# Minibinder variants against a RinA family regulator

The target was a RinA family phage transcriptional regulator from Megasphaera: MHHNQRAAIDSTTRHIELMFYREREIKRAVRLARENVTGGHSGGSNGHAFVSDPTALEGIRLATELKQVTLSDGVVIKRPERWLRLVSGVYEALDDISRRVATCKYHRRESWKATTVELGIDRNTYYTIVNDVRTLAKMAACQLGLIKVIE

The starting design was a 77-residue minibinder: SEIERLADKLVEAAEAGDEKAIQKYFRKLFRGMRREVERTGKITSALVDFWFSVIREVRREVPDNKSQNFFFELAEN

Folding the sequences together gives this model.
Amino acid sequence: MHHNQRAAIDSTTRHIELMFYREREIKRAVRLARENVTGGHSGGSNGHAFVSDPTALEGIRLATELKQVTLSDGVVIKRPERWLRLVSGVYEALDDISRRVATCKYHRRESWKATTVELGIDRNTYYTIVNDVRTLAKMAACQLGLIKVIE
Amino acid sequence: SEIERLADKLVEAAEAGDEKAIQKYFRKLFRGMRREVERTGKITSALVDFWFSVIREVRREVPDNKSQNFFFELAEN
Repeated sequence: MHHNQRAAIDSTTRHIELMFYREREIKRAVRLARENVTGGHSGGSNGHAFVSDPTALEGIRLATELKQVTLSDGVVIKRPERWLRLVSGVYEALDDISRRVATCKYHRRESWKATTVELGIDRNTYYTIVNDVRTLAKMAACQLGLIKVIE
Repeated sequence: SEIERLADKLVEAAEAGDEKAIQKYFRKLFRGMRREVERTGKITSALVDFWFSVIREVRREVPDNKSQNFFFELAEN
């Protein structure tokens, strides 16, 4: 039996890690969605004649949370701006070594083996940090209404 | 319980303004809670409420602590 790679990861953890792995794609999709809706040059507004003030219309669009974005492979991310806030905030809350581990894992998509060599940490420390990031992100996600808590 | 004891220590550290102790007990408390989540496989409303109640107490004492800024902001919302 091979125990090294058999840790079961629940669907909630996989969903959270998707947001960390794809954070840049989500950020780009949000930016494009905001540019298309803002549409100062696109003509893509729902520009009905009864909305006569472009500045007021833009203020309404900027105040309204995007419900979802679609990534280039067709994956739909609901509440993408809350997820971006979560990822950014978790990175901000991590200490330096934990932030470096998260960057190696999610941004650079490096293996644990490459990361441990690069950062001079052992495997146990690596997985302790990864599990800390996962749990920290779950706590924030619950508070942000991104996942359900169990009574 | 150990988690409640660590929370008390964290609040005491915050009241004292002892930044090293605050960081130490934040880490210890969080690790205790992570072990509970790993044991049960779930995050309960009781655990989330407990965590953010502690965060609110710490924020009251040291509202400018940069290392906990994100969670301070979450605790307000």

The site was mostly helical, with a nonpolar patch (A93, L136, M139, A140, L144), an acidic residue at D132, and a loop running from V149 to E151. The binder faced it with helices 2, 3 and 4 and the loop before helix 3. All structures and binding outcomes here were computed from modeled complexes, not measured. Each variant was compared with the parent sequence, meaning the best design up to that point.

1. S45->A/F70->R changed a helix 3 serine that grazed target V149 and E151, and a helix 4 phenylalanine that lay against target G89 and A140. The models predicted impaired binding, and the parent sequence was kept. The variant could not be placed reliably on the target. A charged group may have been a poor match for the ring's nonpolar site, although the two mutations were not separated.

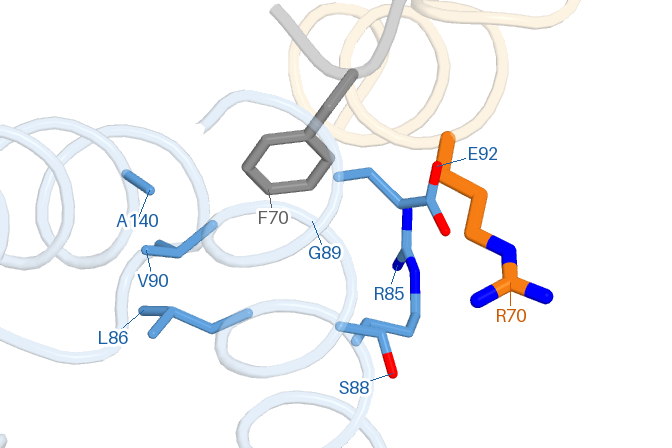
Binder F70->R is shown near target R85, G89 and A140, with the old side chain gray, the new one orange and target residues blue. These views use one predicted model apiece and draw its polar contacts as dashes; a bond that most other predictions lack is treated as absent in the text.

2. F52->S replaced a helix 3 ring that rested on target Q143. Affinity was estimated to be far lower than that of the parent sequence, and the mutation was dropped. No dependable pose emerged. Serine was probably too small and polar to cover the same surface, and the ring may also have supported the binder's fold.

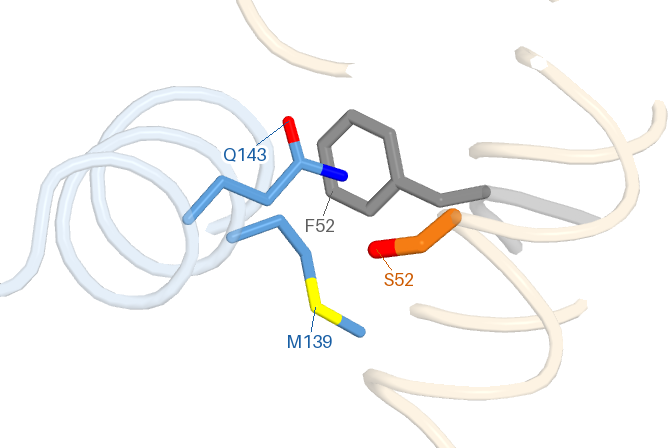
Binder F52->S is shown with target M139 and Q143.

3. W51->F altered the adjacent helix 3 position, where tryptophan had no consistent contact with the target. Predicted binding was judged better, and the variant became the parent sequence. F51 lay against target M139. The smaller ring probably fitted where the indole could not, giving the flexible methionine an aromatic face to rest on.

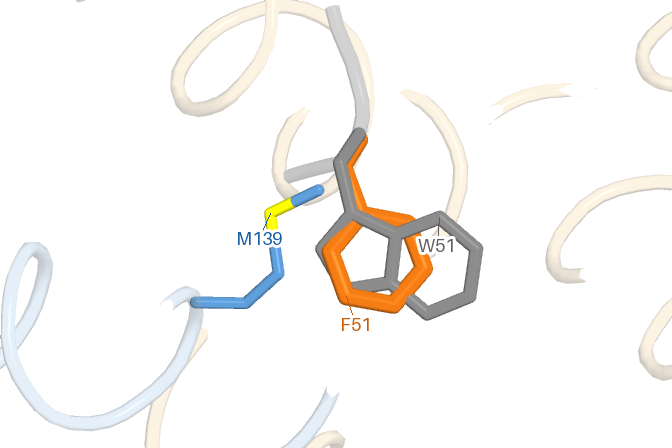
Binder W51->F is shown with target M139.

4. R31->N replaced a helix 2 arginine that formed a salt bridge with target D132. All told, the variant was expected to bind far more weakly, and it was set aside. Its placement was uncertain. Asparagine is short and neutral, so loss of the charge pair was the likely cause.

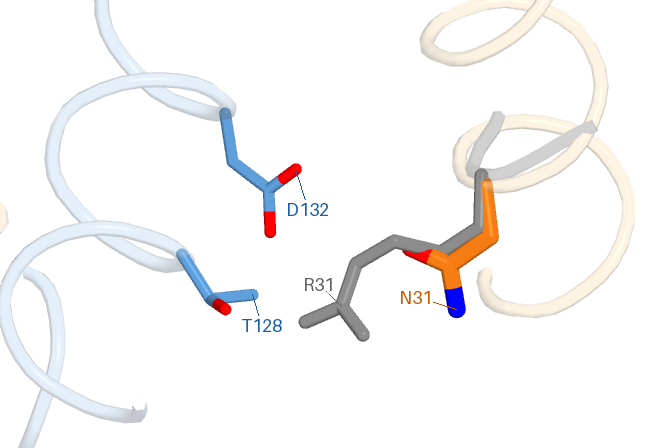
Binder R31->N is overlaid on the parent's pose, with target T128 and D132.

5. F70->E changed the helix 4 ring, which in this parent touched target R85, L86, G89 and A140. Modeling indicated severely impaired binding, and F70 stayed. No trustworthy complex was obtained. Although glutamate could in principle pair with R85, the result suggested that this patch needed nonpolar cover more than a complementary charge.

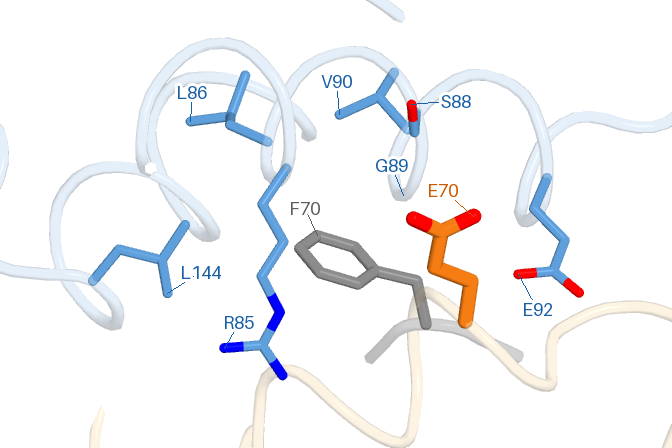
Binder F70->E is shown with target R85, L86, G89 and E92.

6. K42->T changed a binder loop lysine that brushed target I150. Estimated affinity was close to that of the parent sequence, which was retained. T42 sat against I150, and binder S45 gained a backbone hydrogen bond to the same residue. Binder I43 and N69 also reached target M139 and A93, respectively. These added contacts did not translate into a predicted benefit.

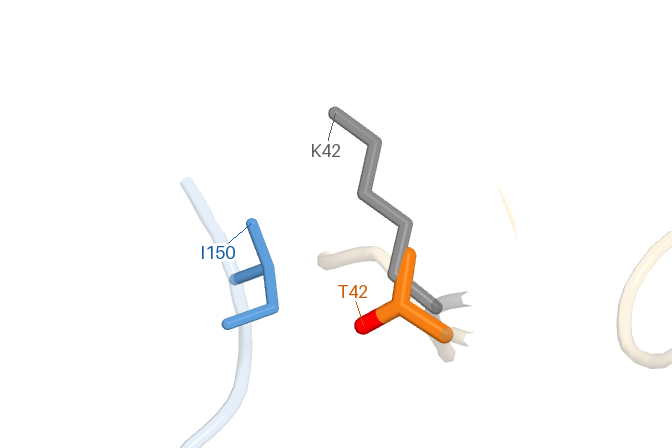
Binder K42->T is shown with target I150.

7. G41->W/L74->N changed a loop glycine that skimmed target I9 and a helix 4 leucine that contacted target A140, Q143 and L144, with a backbone hydrogen bond to Q143. Computed binding was judged far worse, and neither mutation was kept. The models gave no reliable pose. Losing leucine's nonpolar surface or crowding the loop with tryptophan could each have been responsible.

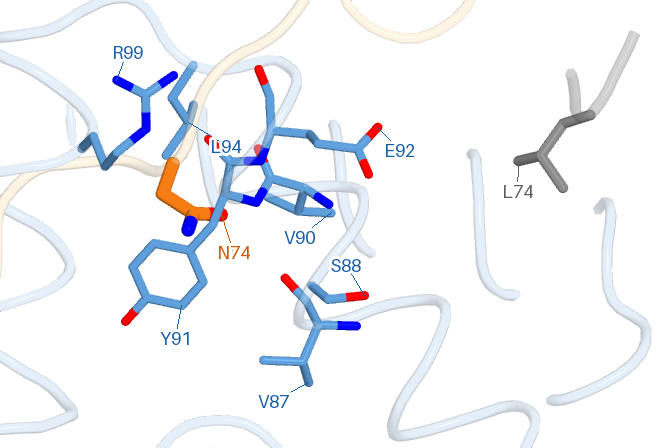
Binder L74->N is overlaid on the parent's pose, with target V87, V90, Y91 and L94.

8. S45->K/F70->Y replaced the serine beside target V149 and the ring covering target R85, L86, G89 and A140. Overall, the variant was predicted to bind more weakly and was discarded. K45 still touched V149. Y70 kept R85 and G89 and made a backbone hydrogen bond to target E92, but left L86 and A140, while binder L74 lost its packing against target Q143. The added hydroxyl may have displaced the ring, though an effect of K45 could not be excluded.

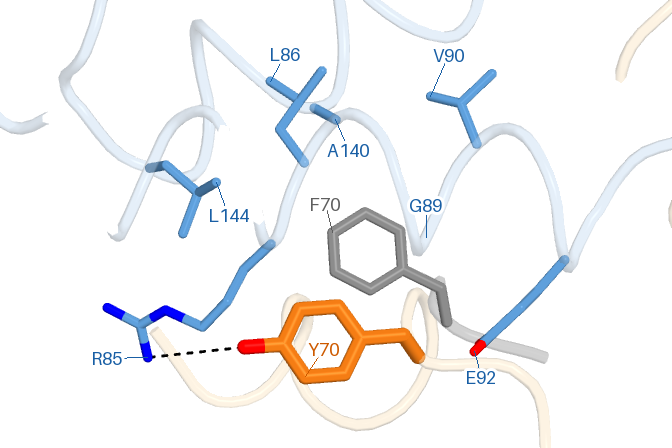
Binder F70->Y is shown with target R85, L86, G89, E92 and A140.

9. R34->E reversed the charge of a helix 2 residue that lay along target N131, D132 and T135 and formed a salt bridge with D132. The prediction was greatly impaired binding, so R34 remained. The variant had no well-defined pose. Repulsion from D132 was a plausible cause, consistent with the importance of positive charge suggested by R31->N.

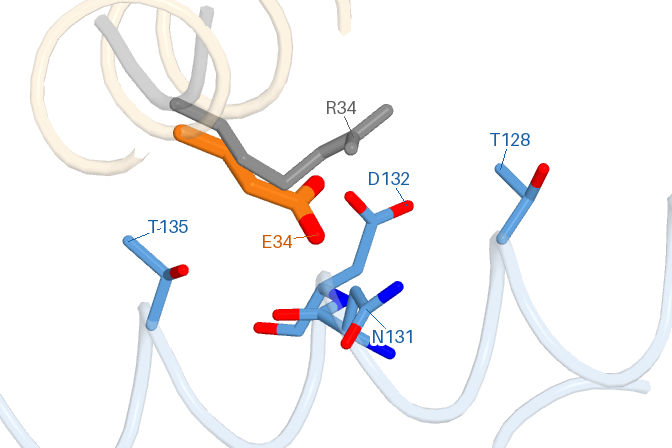
Binder R34->E is overlaid on the parent's pose, with target N131, D132 and T135.

10. F30->V replaced a helix 2 ring that contacted target D132, T135 and L136. Affinity was estimated to be far higher, and this variant became the parent sequence. V30 touched the same residues. Binder F26 and F51 now reached target L136, and binder R31 reached target T128, while binder R34 and L47 lost their packing against D132 and M139, respectively. The compact valine probably let its neighbors settle onto a surface from which the bulkier ring had held them away.

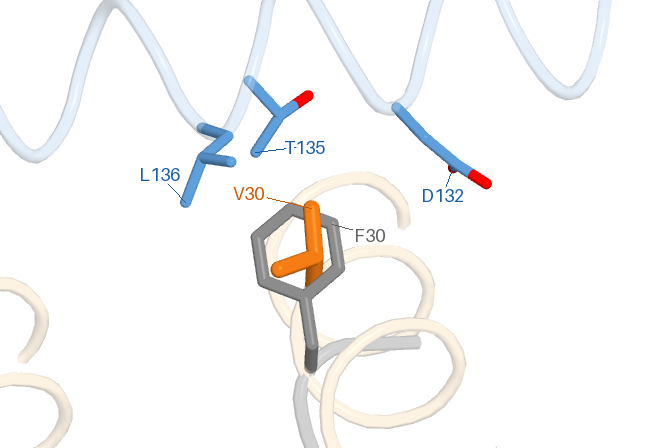
Binder F30->V is shown with target D132, T135 and L136.

11. F71->W enlarged a helix 4 ring seated among target V90, A93, L136 and A140. Modeled binding was judged equivalent, and F71 was kept. W71 held all those contacts except V90. Binder F51 lost target L136, and binder S67 lost a backbone hydrogen bond to A93. The site appeared to accommodate a larger aromatic group without profiting from it.

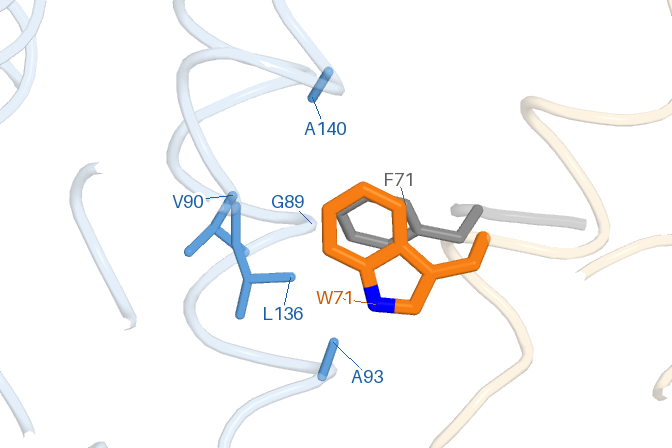
Binder F71->W is shown with target V90, A93, L136 and A140.

12. S45->F replaced the helix 3 serine, which in this parent was hydrogen bonded to target E151. On balance, the variant was expected to bind about as strongly, and it was not adopted. F45 lay against target V149 and E151 and made a backbone hydrogen bond with I150. These interactions may have offset the lost bonds to E151.

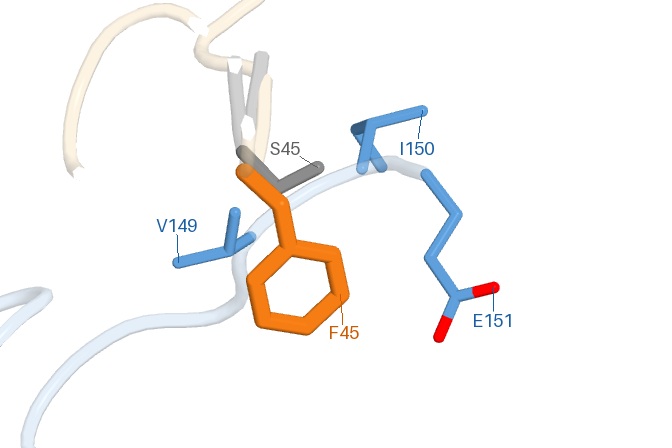
Binder S45->F is shown with target V149, I150 and E151.

13. V37->I/Q68->L changed a helix 2 valine at the edge of target I9 and a helix 4 glutamine at the edge of target A93. The models predicted improved binding, and both mutations entered the parent sequence. I37 lightly touched target I9, T135 and M139, while L68 only grazed A93. Binder I43 replaced K42 against target I150, and binder V48 gained target M139. Extra nonpolar surface may have adjusted the fit, but neither mutation could be credited alone.

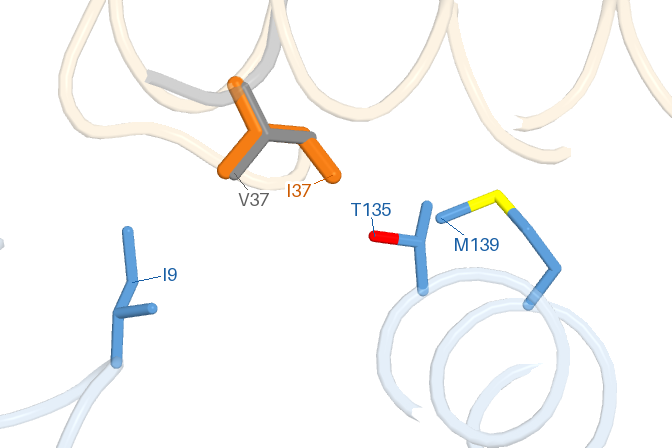
Binder V37->I is shown with target I9, T135 and M139.

14. F71->H changed the ring lying among target V90, A93, L136 and A140. Estimated affinity was lower than that of the parent sequence, which stood. H71 retained only L136, and binder S45 lost a hydrogen bond to target E151. The smaller, more polar ring probably covered this nonpolar patch less well than phenylalanine or tryptophan.

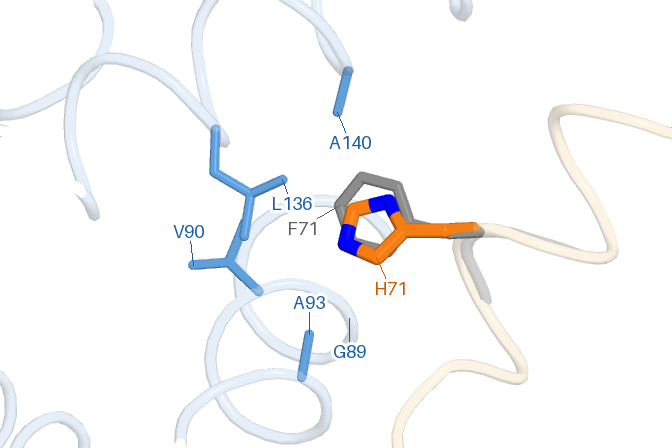
Binder F71->H is shown with target V90, A93, L136 and A140.

15. Q23->H/F70->M changed a helix 2 glutamine that just reached target D95 and the ring spanning target R85, L86, G89, A140 and L144. Predicted binding was judged worse, and both were dropped. H23 had no persistent contact, and M70 moved to target S88 and E92, with a backbone hydrogen bond to E92. Packing shifted along helices 2 and 3, binder S67 lost its bond to target A93, and binder F71 lost target V90. Flexible methionine may have anchored helix 4 less well than a flat ring, though the share due to H23 was unknown.

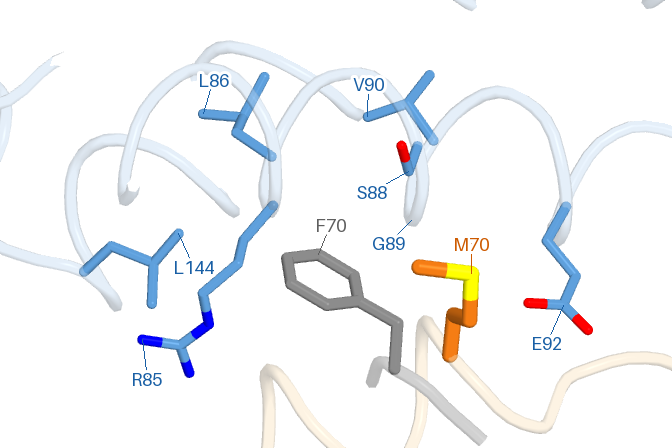
Binder F70->M is shown with target R85, S88, G89 and E92.

16. F26->I replaced a helix 2 ring that touched target A93 and L136. Altogether, predicted binding was about the same, and F26 was retained. I26 made no lasting contact, but binder R27 gained a salt bridge with target D132, and binder M33 and I37 settled against target M139 and I9, respectively. These gains may have compensated for the missing ring.

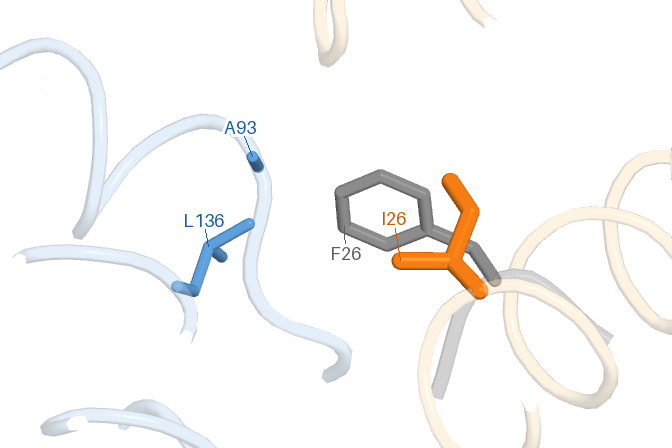
Binder F26->I is shown with target A93 and L136.

17. V30->K/F70->V changed the valine against target D132, T135 and L136 and the ring across target R85, L86, G89, A140 and L144. Modeling indicated impaired binding, and the parent sequence was kept. K30 touched only L136, forming no salt bridge with D132, and V70 touched only G89. Binder M33 and F71 gained target M139 and G89, respectively, while binder L74 lost its packing against target Q143. Reduced coverage at either mutated position could have explained the result.

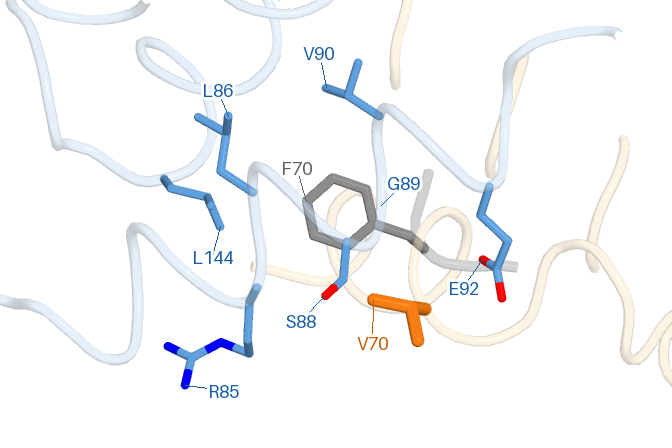
Binder F70->V is shown with target R85, L86, G89 and L144.

The best design was variant 13, which carried F30->V/V37->I/W51->F/Q68->L relative to the start: SEIERLADKLVEAAEAGDEKAIQKYFRKLVRGMRREIERTGKITSALVDFFFSVIREVRREVPDNKSLNFFFELAEN

It was predicted to bind far better than the starting design, and its interface was modeled with confidence.

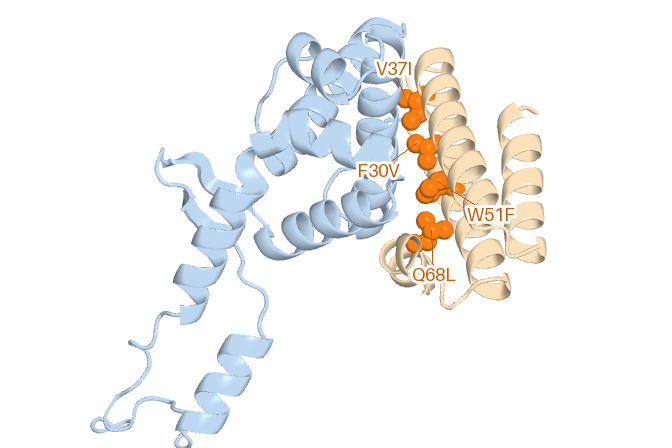
The final complex is shown with the target pale blue, the binder pale orange and the side chains that differ from the start as orange spheres.

The predictions favored a nonpolar binder face with side chains sized to their sites. On helix 4, F70 covered target L86, G89 and their neighbors, F71 covered V90, A93, L136 and A140, and L74 lay against A140, Q143 and L144. Tryptophan was tolerated at position 71, whereas every variant lacking F70 fared worse, although only glutamate was tested alone. On helix 3, phenylalanines at 51 and 52 suited the surface around target M139. On helix 2, a compact valine at 30 was strongly preferred to phenylalanine.

Around that face, the predictions favored binder arginines at 31 and 34, near target D132. The final model also paired binder R27 with target D95 and binder E73 with target R85, though neither was varied. Binder positions 26, 42 and 45 each tolerated a substitution. The changes to avoid were removing or reversing the positive charge near target D132, placing small or polar side chains at binder positions 52, 70 and 71, and using oversized rings at 30 and 51.